# Designing a minibinder against a PqqD family chaperone

The target was a PqqD family peptide modification chaperone from Sphingomonas sp., or possibly one domain of it.

Target sequence: MISAGDTVVQHEATLCSALDDDLIMIDVANGKYLTIDAIGAAIWQAIARPITVADLVEGLADHYAASREQIHVDVLAFLDNLASRGLVRIVPG

Starting binder sequence: EEEEEEEILRKFFKIIKKAIREAREEEEEEEEEEEEEEYTTIYVFSAFKDEDGEPVLTIERTRPNGKRGRTSRRRLPISEEDYDLLLYVRRRYR

Computed backbone of the complex, before any changes:
Amino acid sequence: MISAGDTVVQHEATLCSALDDDLIMIDVANGKYLTIDAIGAAIWQAIARPITVADLVEGLADHYAASREQIHVDVLAFLDNLASRGLVRIVPG
Amino acid sequence: EEEEEEEILRKFFKIIKKAIREAREEEEEEEEEEEEEEYTTIYVFSAFKDEDGEPVLTIERTRPNGKRGRTSRRRLPISEEDYDLLLYVRRRYR
């Protein structure tokens, strides 16, 4: 389970391509393809370089009308899902 | 070659874009029931052959912050050509 103090970053071998506001990703470990919506794509872009979950949430809060608490919950759930697929690396804080 | 690979990827994304459009039409109905909750949505696609040997594309919608009952799964029939293309992309980038 990811916490606000953890550092997250894209896994180096992840292949992706933009589709309008969405992002298409190849989940090579599981032989599947993923598409994430515009909110998920923004999160993915923000973790192109290592960043703490706390800083990620702060950065997103500047661009979205949703509450900081709502952004935090969405970010944790999204990152946890991607980490379970091997698409995100997590360094515990 | 490089030109051939670009054509293959273009076709691959075309298949996935069509599948996304169909999945989003189903999503609109579910959103009305859920009273305008904000979600990050992930669509997971996998290509396989069913029990009868027919090629299919499975589309699974997942909302990581949603309730477990909101996961949906569909099977979209695809051609052998599209199936082979999807497998080629998967193998090429494995």

All structures and outcomes below are a model's predictions, and none has been checked by experiment.

## Trial 1: Thr40 to Asn, Ile42 to Leu and Tyr43 to Leu

Changing Thr40 to Asn, Ile42 to Leu and Tyr43 to Leu ranked lower than the starting design, which remained the running best. The binder's loop residue Thr40 had rested against target Ile39 and Phe78. In its first strand, Ile42 had met target Leu34, Ile36, Phe78 and Asn81, while Tyr43 paired backbones with target Thr35. The variant could not be placed reliably, so its contacts are unknown. Losing β-branched side chains, which favor extended backbones, may have contributed.

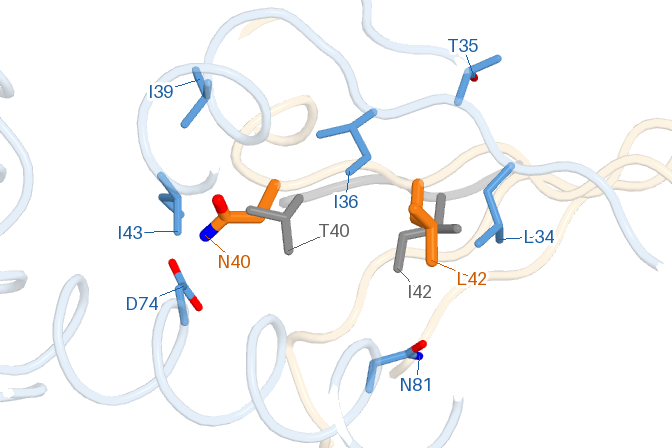
Ile42 to Leu and Thr40 to Asn near target Leu34, Ile36, Ile39 and Asn81, with old side chains gray, new ones orange and target residues blue. Each close-up shows one of several predicted models, with close polar atoms joined by dashes; some don't hold up in repeat predictions, and the text doesn't count them.

## Trial 2: Glu38 to Phe

Glu38 to Phe gave a better predicted binder and became the running best. The loop glutamate had only grazed target Ala66 and Asp74. Phenylalanine nestled among target Ile39, Tyr64, Ala66, Ile71, Asp74 and Val75, and its backbone hydrogen-bonded to Gln70. The ring probably helped by filling a largely hydrophobic pocket while removing a negative charge near Asp74.

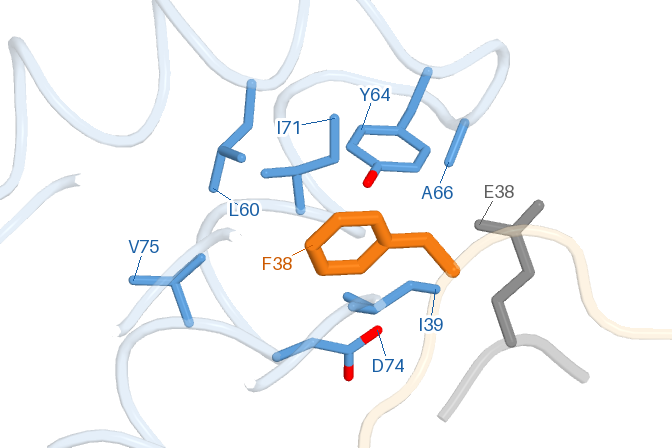
Glu38 to Phe among target Ile39, Tyr64, Ile71, Asp74 and Val75, with the old binder laid onto the new pose.

## Trial 3: Thr41 to Ile

Thr41 to Ile was predicted to be tolerated, without displacing the running best. This loop position kept its backbone-to-backbone hydrogen bond with target Asp37 but lost a further hydrogen bond to that residue. Neither that bond nor the threonine hydroxyl seemed essential.

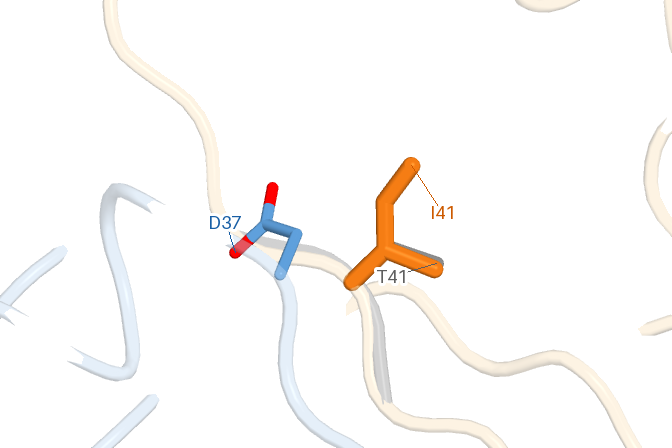
Thr41 to Ile beside target Asp37.

## Trial 4: Phe12 to Met and Tyr43 to His

Together, Phe12 to Met and Tyr43 to His ranked higher, and both were carried forward. In the binder's first helix, Phe12 had touched target Tyr33, and the more flexible methionine reached Ile26 as well. His43 preserved the backbone pairing with target Thr35. Nearby, binder Phe13, Ile16 and Phe45 gained contacts with target Cys16, Tyr33 and Leu34, respectively. This suggested a closer fit, though neither change could be credited alone.

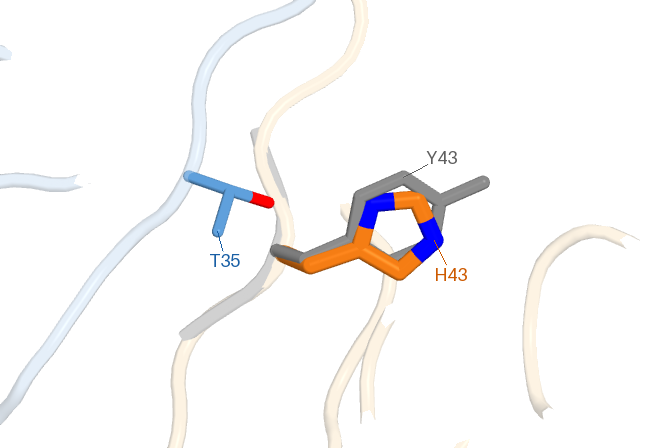
Tyr43 to His beside target Thr35.

## Trial 5: Leu86 to Phe

The design with Leu86 changed to Phe ranked about level with the running best and was not kept. Both residues, in the binder's second helix, leaned against target Tyr33, but the backbone's hydrogen bond to that tyrosine disappeared. Binder Met12 and Phe45 also lost touch with target Ile26 and Leu34. The larger ring apparently fitted without offering a net benefit.

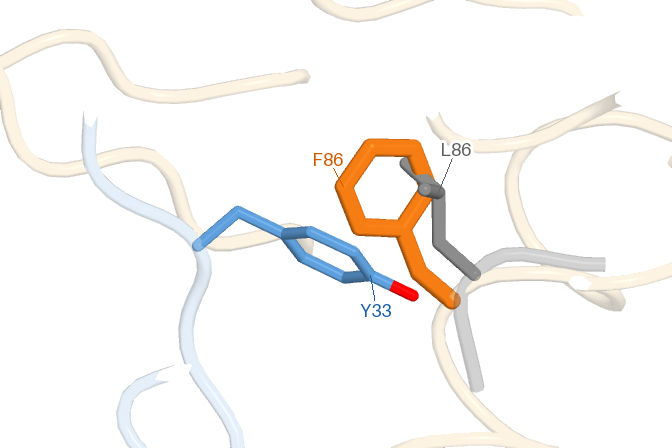
Leu86 to Phe beside target Tyr33.

## Trial 6: Phe45 to Leu and Leu86 to Lys

Combining Phe45 to Leu with Leu86 to Lys was expected to reduce affinity, and both were discarded. In the binder's strand, Leu45 retained the backbone pairing with target Tyr33 but no longer reached Thr35. Lys86 only brushed target Gly31 and Tyr33, giving up leucine's close contact and hydrogen bond. New hydrogen bonds from binder Lys17 to target Ser17 and Ala18 did not compensate. Thinner hydrophobic cover around Tyr33 was a plausible cause.

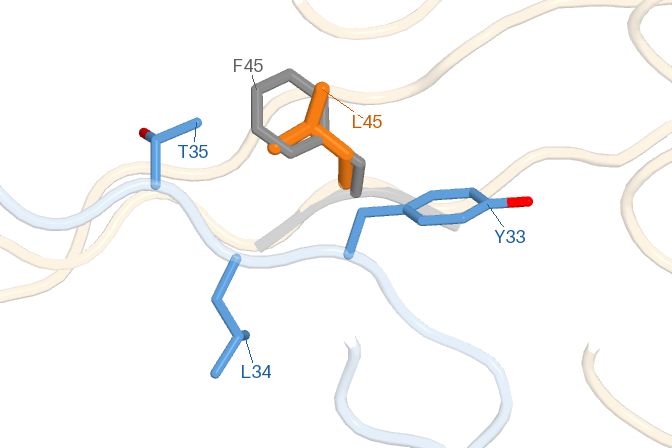
Phe45 to Leu alongside target Tyr33, Leu34 and Thr35.

## Trial 7: Ile20 to Leu

Ile20 to Leu was superior by the score and joined the running best. Either side chain, projecting from the first helix, lay against target Thr35, so the local contacts did not explain the gain. Leucine generally suits helices better than isoleucine does, which may have mattered. Elsewhere, binder Arg68 formed a salt bridge with target Asp74.

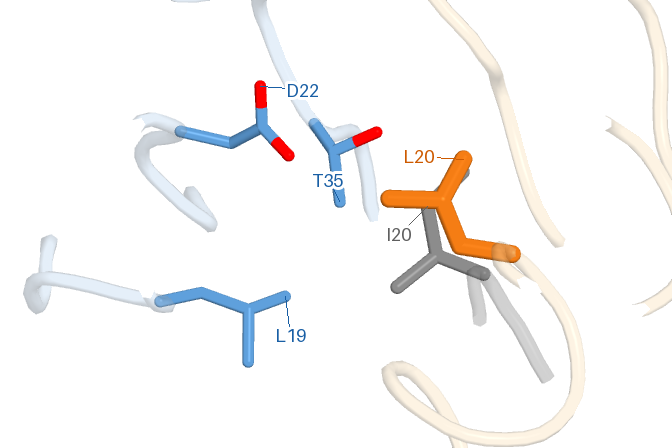
Ile20 to Leu near target Leu19, Asp22 and Thr35.

## Trial 8: Phe13 to Ile

Changing Phe13 to Ile left the ranking essentially unchanged, and the running best stood. The smaller side chain, in the first helix, kept its contact with target Ile24 but lost Ser17. The salt bridge from binder Arg68 to target Asp74 also vanished. An aliphatic group seemed sufficient here.

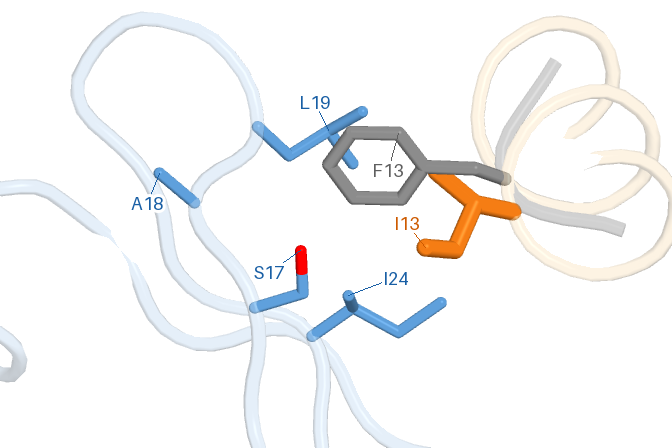
Phe13 to Ile near target Ser17, Leu19 and Ile24.

## Trial 9: Arg24 to Lys

Arg24 to Lys made neither a better nor a poorer predicted binder and was not adopted. From the first helix, both residues formed a salt bridge with target Asp22, suggesting that either positive group could serve.

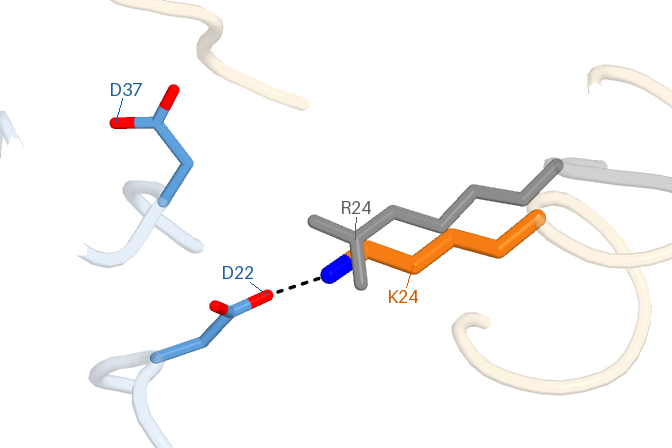
Arg24 to Lys near target Asp22 and Asp37.

## Trial 10: Phe13 to Ile, Lys17 to Arg and Ser46 to Asp

The combination of Phe13 to Ile, Lys17 to Arg and Ser46 to Asp was expected to enhance affinity and became the running best. Ile13 again touched target Ile24. One helical turn along, Arg17 kept lysine's contact with target Leu19 and added a salt bridge to Asp20. In the strand, Asp46 lay against target Lys32 as serine had, now offering an opposite charge, though no salt bridge appeared. Binder Arg90 also hydrogen-bonded to the backbone of target Gly31.

Since Ile13 alone had been neutral, the gain probably involved one or both of the other changes.

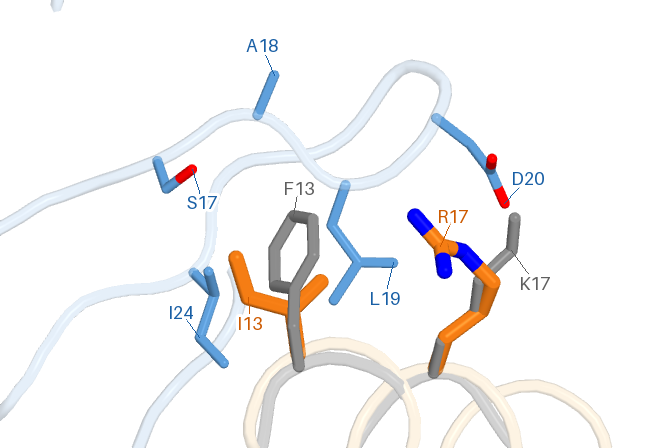
Phe13 to Ile and Lys17 to Arg near target Leu19, Asp20 and Ile24.

## Trial 11: Val44 to Met

Val44 to Met was predicted to be damaging, so valine stayed. The strand's valine had sat against target Lys32, whereas the longer methionine reached to Arg85 instead. Binder Arg68 also lost its contacts with target Gln70 and Asp74. A compact, β-branched residue may suit this strand position better.

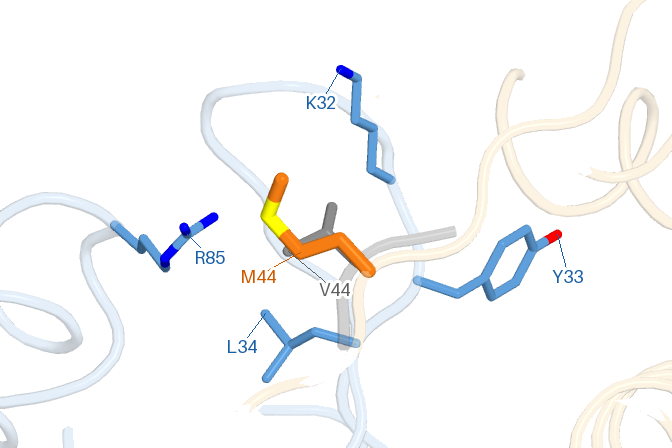
Val44 to Met near target Lys32, Leu34 and Arg85.

## Trial 12: Glu34 to Pro

With Glu34 changed to Pro, the design ranked higher and became the running best. Neither residue made a lasting contact with the target, but binder Glu36, in the same loop, now met target Gln70. The effect was presumably indirect: proline may have stiffened the loop leading to Phe38, or removing a negative charge may have helped near an acidic target surface.

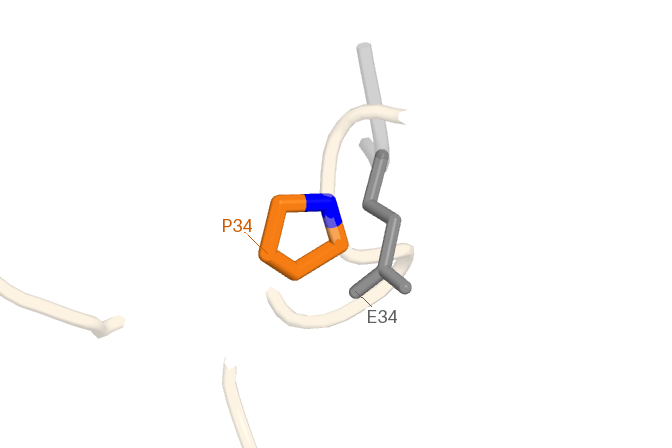
Glu34 to Pro, with no target residue close enough to be drawn.

## Trial 13: Arg94 to Gln

Arg94 to Gln was neutral by the score and was not retained. At the binder's C-terminus, both side chains only skimmed target Val28, Asn30 and Gly31, so the charge there probably contributed little.

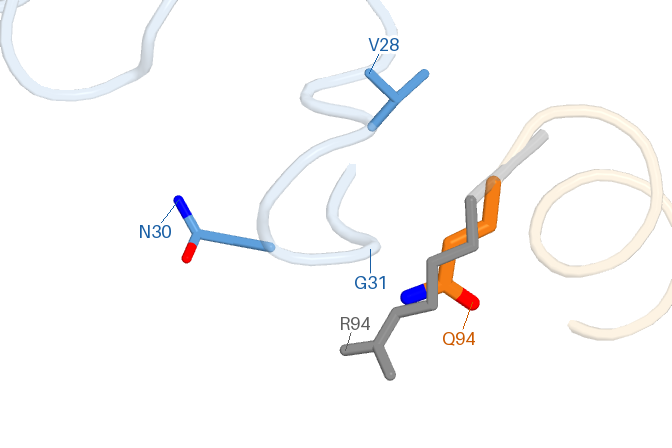
Arg94 to Gln near target Val28, Asn30 and Gly31.

## Trial 14: Ile16 to Thr, Phe45 to Ala and Tyr93 to Ala

Changing Ile16 to Thr, Phe45 to Ala and Tyr93 to Ala produced a far poorer predicted binder, which was dropped. In the first helix, Ile16 had touched target Leu19, Ile24 and Tyr33, but threonine retained only Ile24. Ala45 kept the backbone pairing while losing the ring's contacts with target Tyr33 and Thr35. In the second helix, Ala93 met target Val28 in place of Leu15 and Ile26.

The binder's Arg17 also lost its salt bridge, and its Glu36 came near the like-charged target Asp74. Stripping hydrophobic bulk from the target's sheet probably drove the decline, though each change's share was unknown.

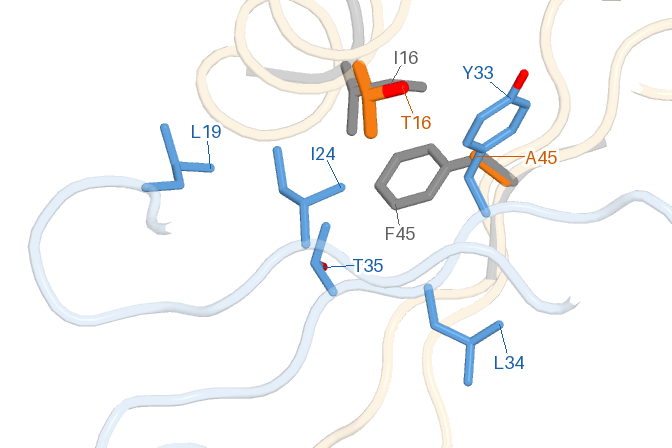
Ile16 to Thr and Phe45 to Ala near target Leu19, Ile24, Tyr33 and Thr35.

## Trial 15: Tyr39 to Leu, His43 to Ser and Val44 to Trp

Tyr39 to Leu, His43 to Ser and Val44 to Trp together ranked far lower, and none was kept. The binder's loop position 39 stayed peripheral, and Ser43 still paired with target Thr35. Trp44 left target Lys32 for Asp27, Leu34 and Arg85. Meanwhile binder Ile42 lost target Leu34, and binder Glu36 and Phe38 lost their links to Gln70. The bulky indole may have shifted the strand, which would fit the methionine result, but its effect was not isolated.

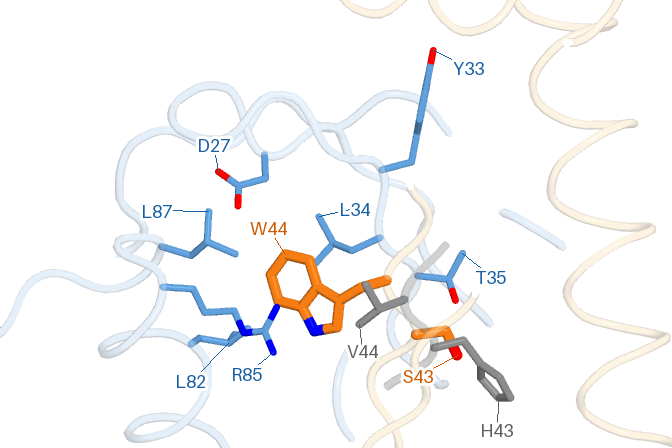
Val44 to Trp and His43 to Ser near target Asp27, Leu34, Thr35 and Arg85.

## Trial 16: His43 to Arg

His43 to Arg was inferior by the score, so histidine remained. The backbone bond to target Thr35 survived, and binder Thr41 gained contact with target Asp37. Binder Arg68 lost its salt bridge to target Asp74, but that had also happened without penalty in trial 8. The contacts offered no clear explanation.

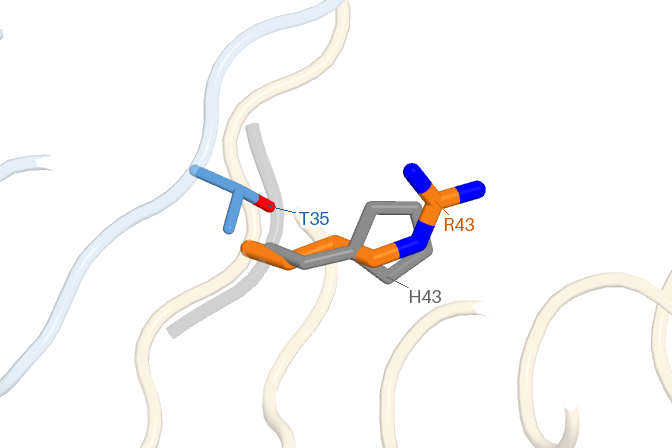
His43 to Arg beside target Thr35.

## Trial 17: Arg24 to Lys

On the updated binder, Arg24 to Lys was again predicted to be tolerated, leaving the running best in place. The salt bridge to target Asp22 persisted, and added contact between binder Thr41 and target Asp37 brought no evident benefit.

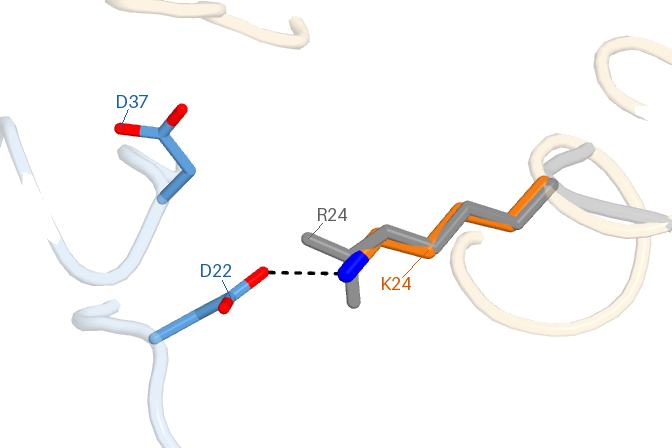
Arg24 to Lys near target Asp22 and Asp37.

## The resulting design

The best design overall came from trial 12. It ranked far higher than the start and had a confidently predicted interface. It carried Phe12 to Met, Phe13 to Ile, Lys17 to Arg, Ile20 to Leu, Glu34 to Pro, Glu38 to Phe, Tyr43 to His and Ser46 to Asp.

Final binder sequence: EEEEEEEILRKMIKIIRKALREAREEEEEEEEEPEEEFYTTIHVFDAFKDEDGEPVLTIERTRPNGKRGRTSRRRLPISEEDYDLLLYVRRRYR

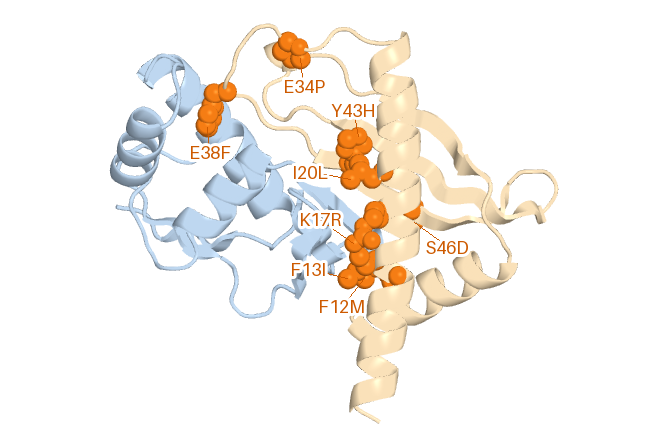
The whole final complex, with the target pale blue, the binder pale orange and side chains that differ from the start as orange spheres.

## What this target wants from a binder

The predictions favor a binder that pairs its backbone with target Tyr33, Thr35 and Asp37 and places hydrophobic groups on both sides of that pairing. On the target's helical side, they favor Phe38 in the pocket lined by Ile39, Tyr64, Ile71 and Val75, with binder Thr40, Ile42 and Pro64 covering target Phe78. On the sheet side, they favor substantial hydrophobic residues at binder positions 12, 13, 16, 20, 45, 86 and 93, covering target Leu15, Leu19, Ile24, Ile26, Tyr33 and Thr35.

At the rim, the preferred designs set Arg17 and a positive residue at 24 against target Asp20 and Asp22, with proline at binder position 34. The predictions argue against large side chains at binder position 44, arginine at 43 and glutamate at 38. On evidence from combined changes only, they also disfavor shrinking the residues that cover the sheet or placing lysine at 86.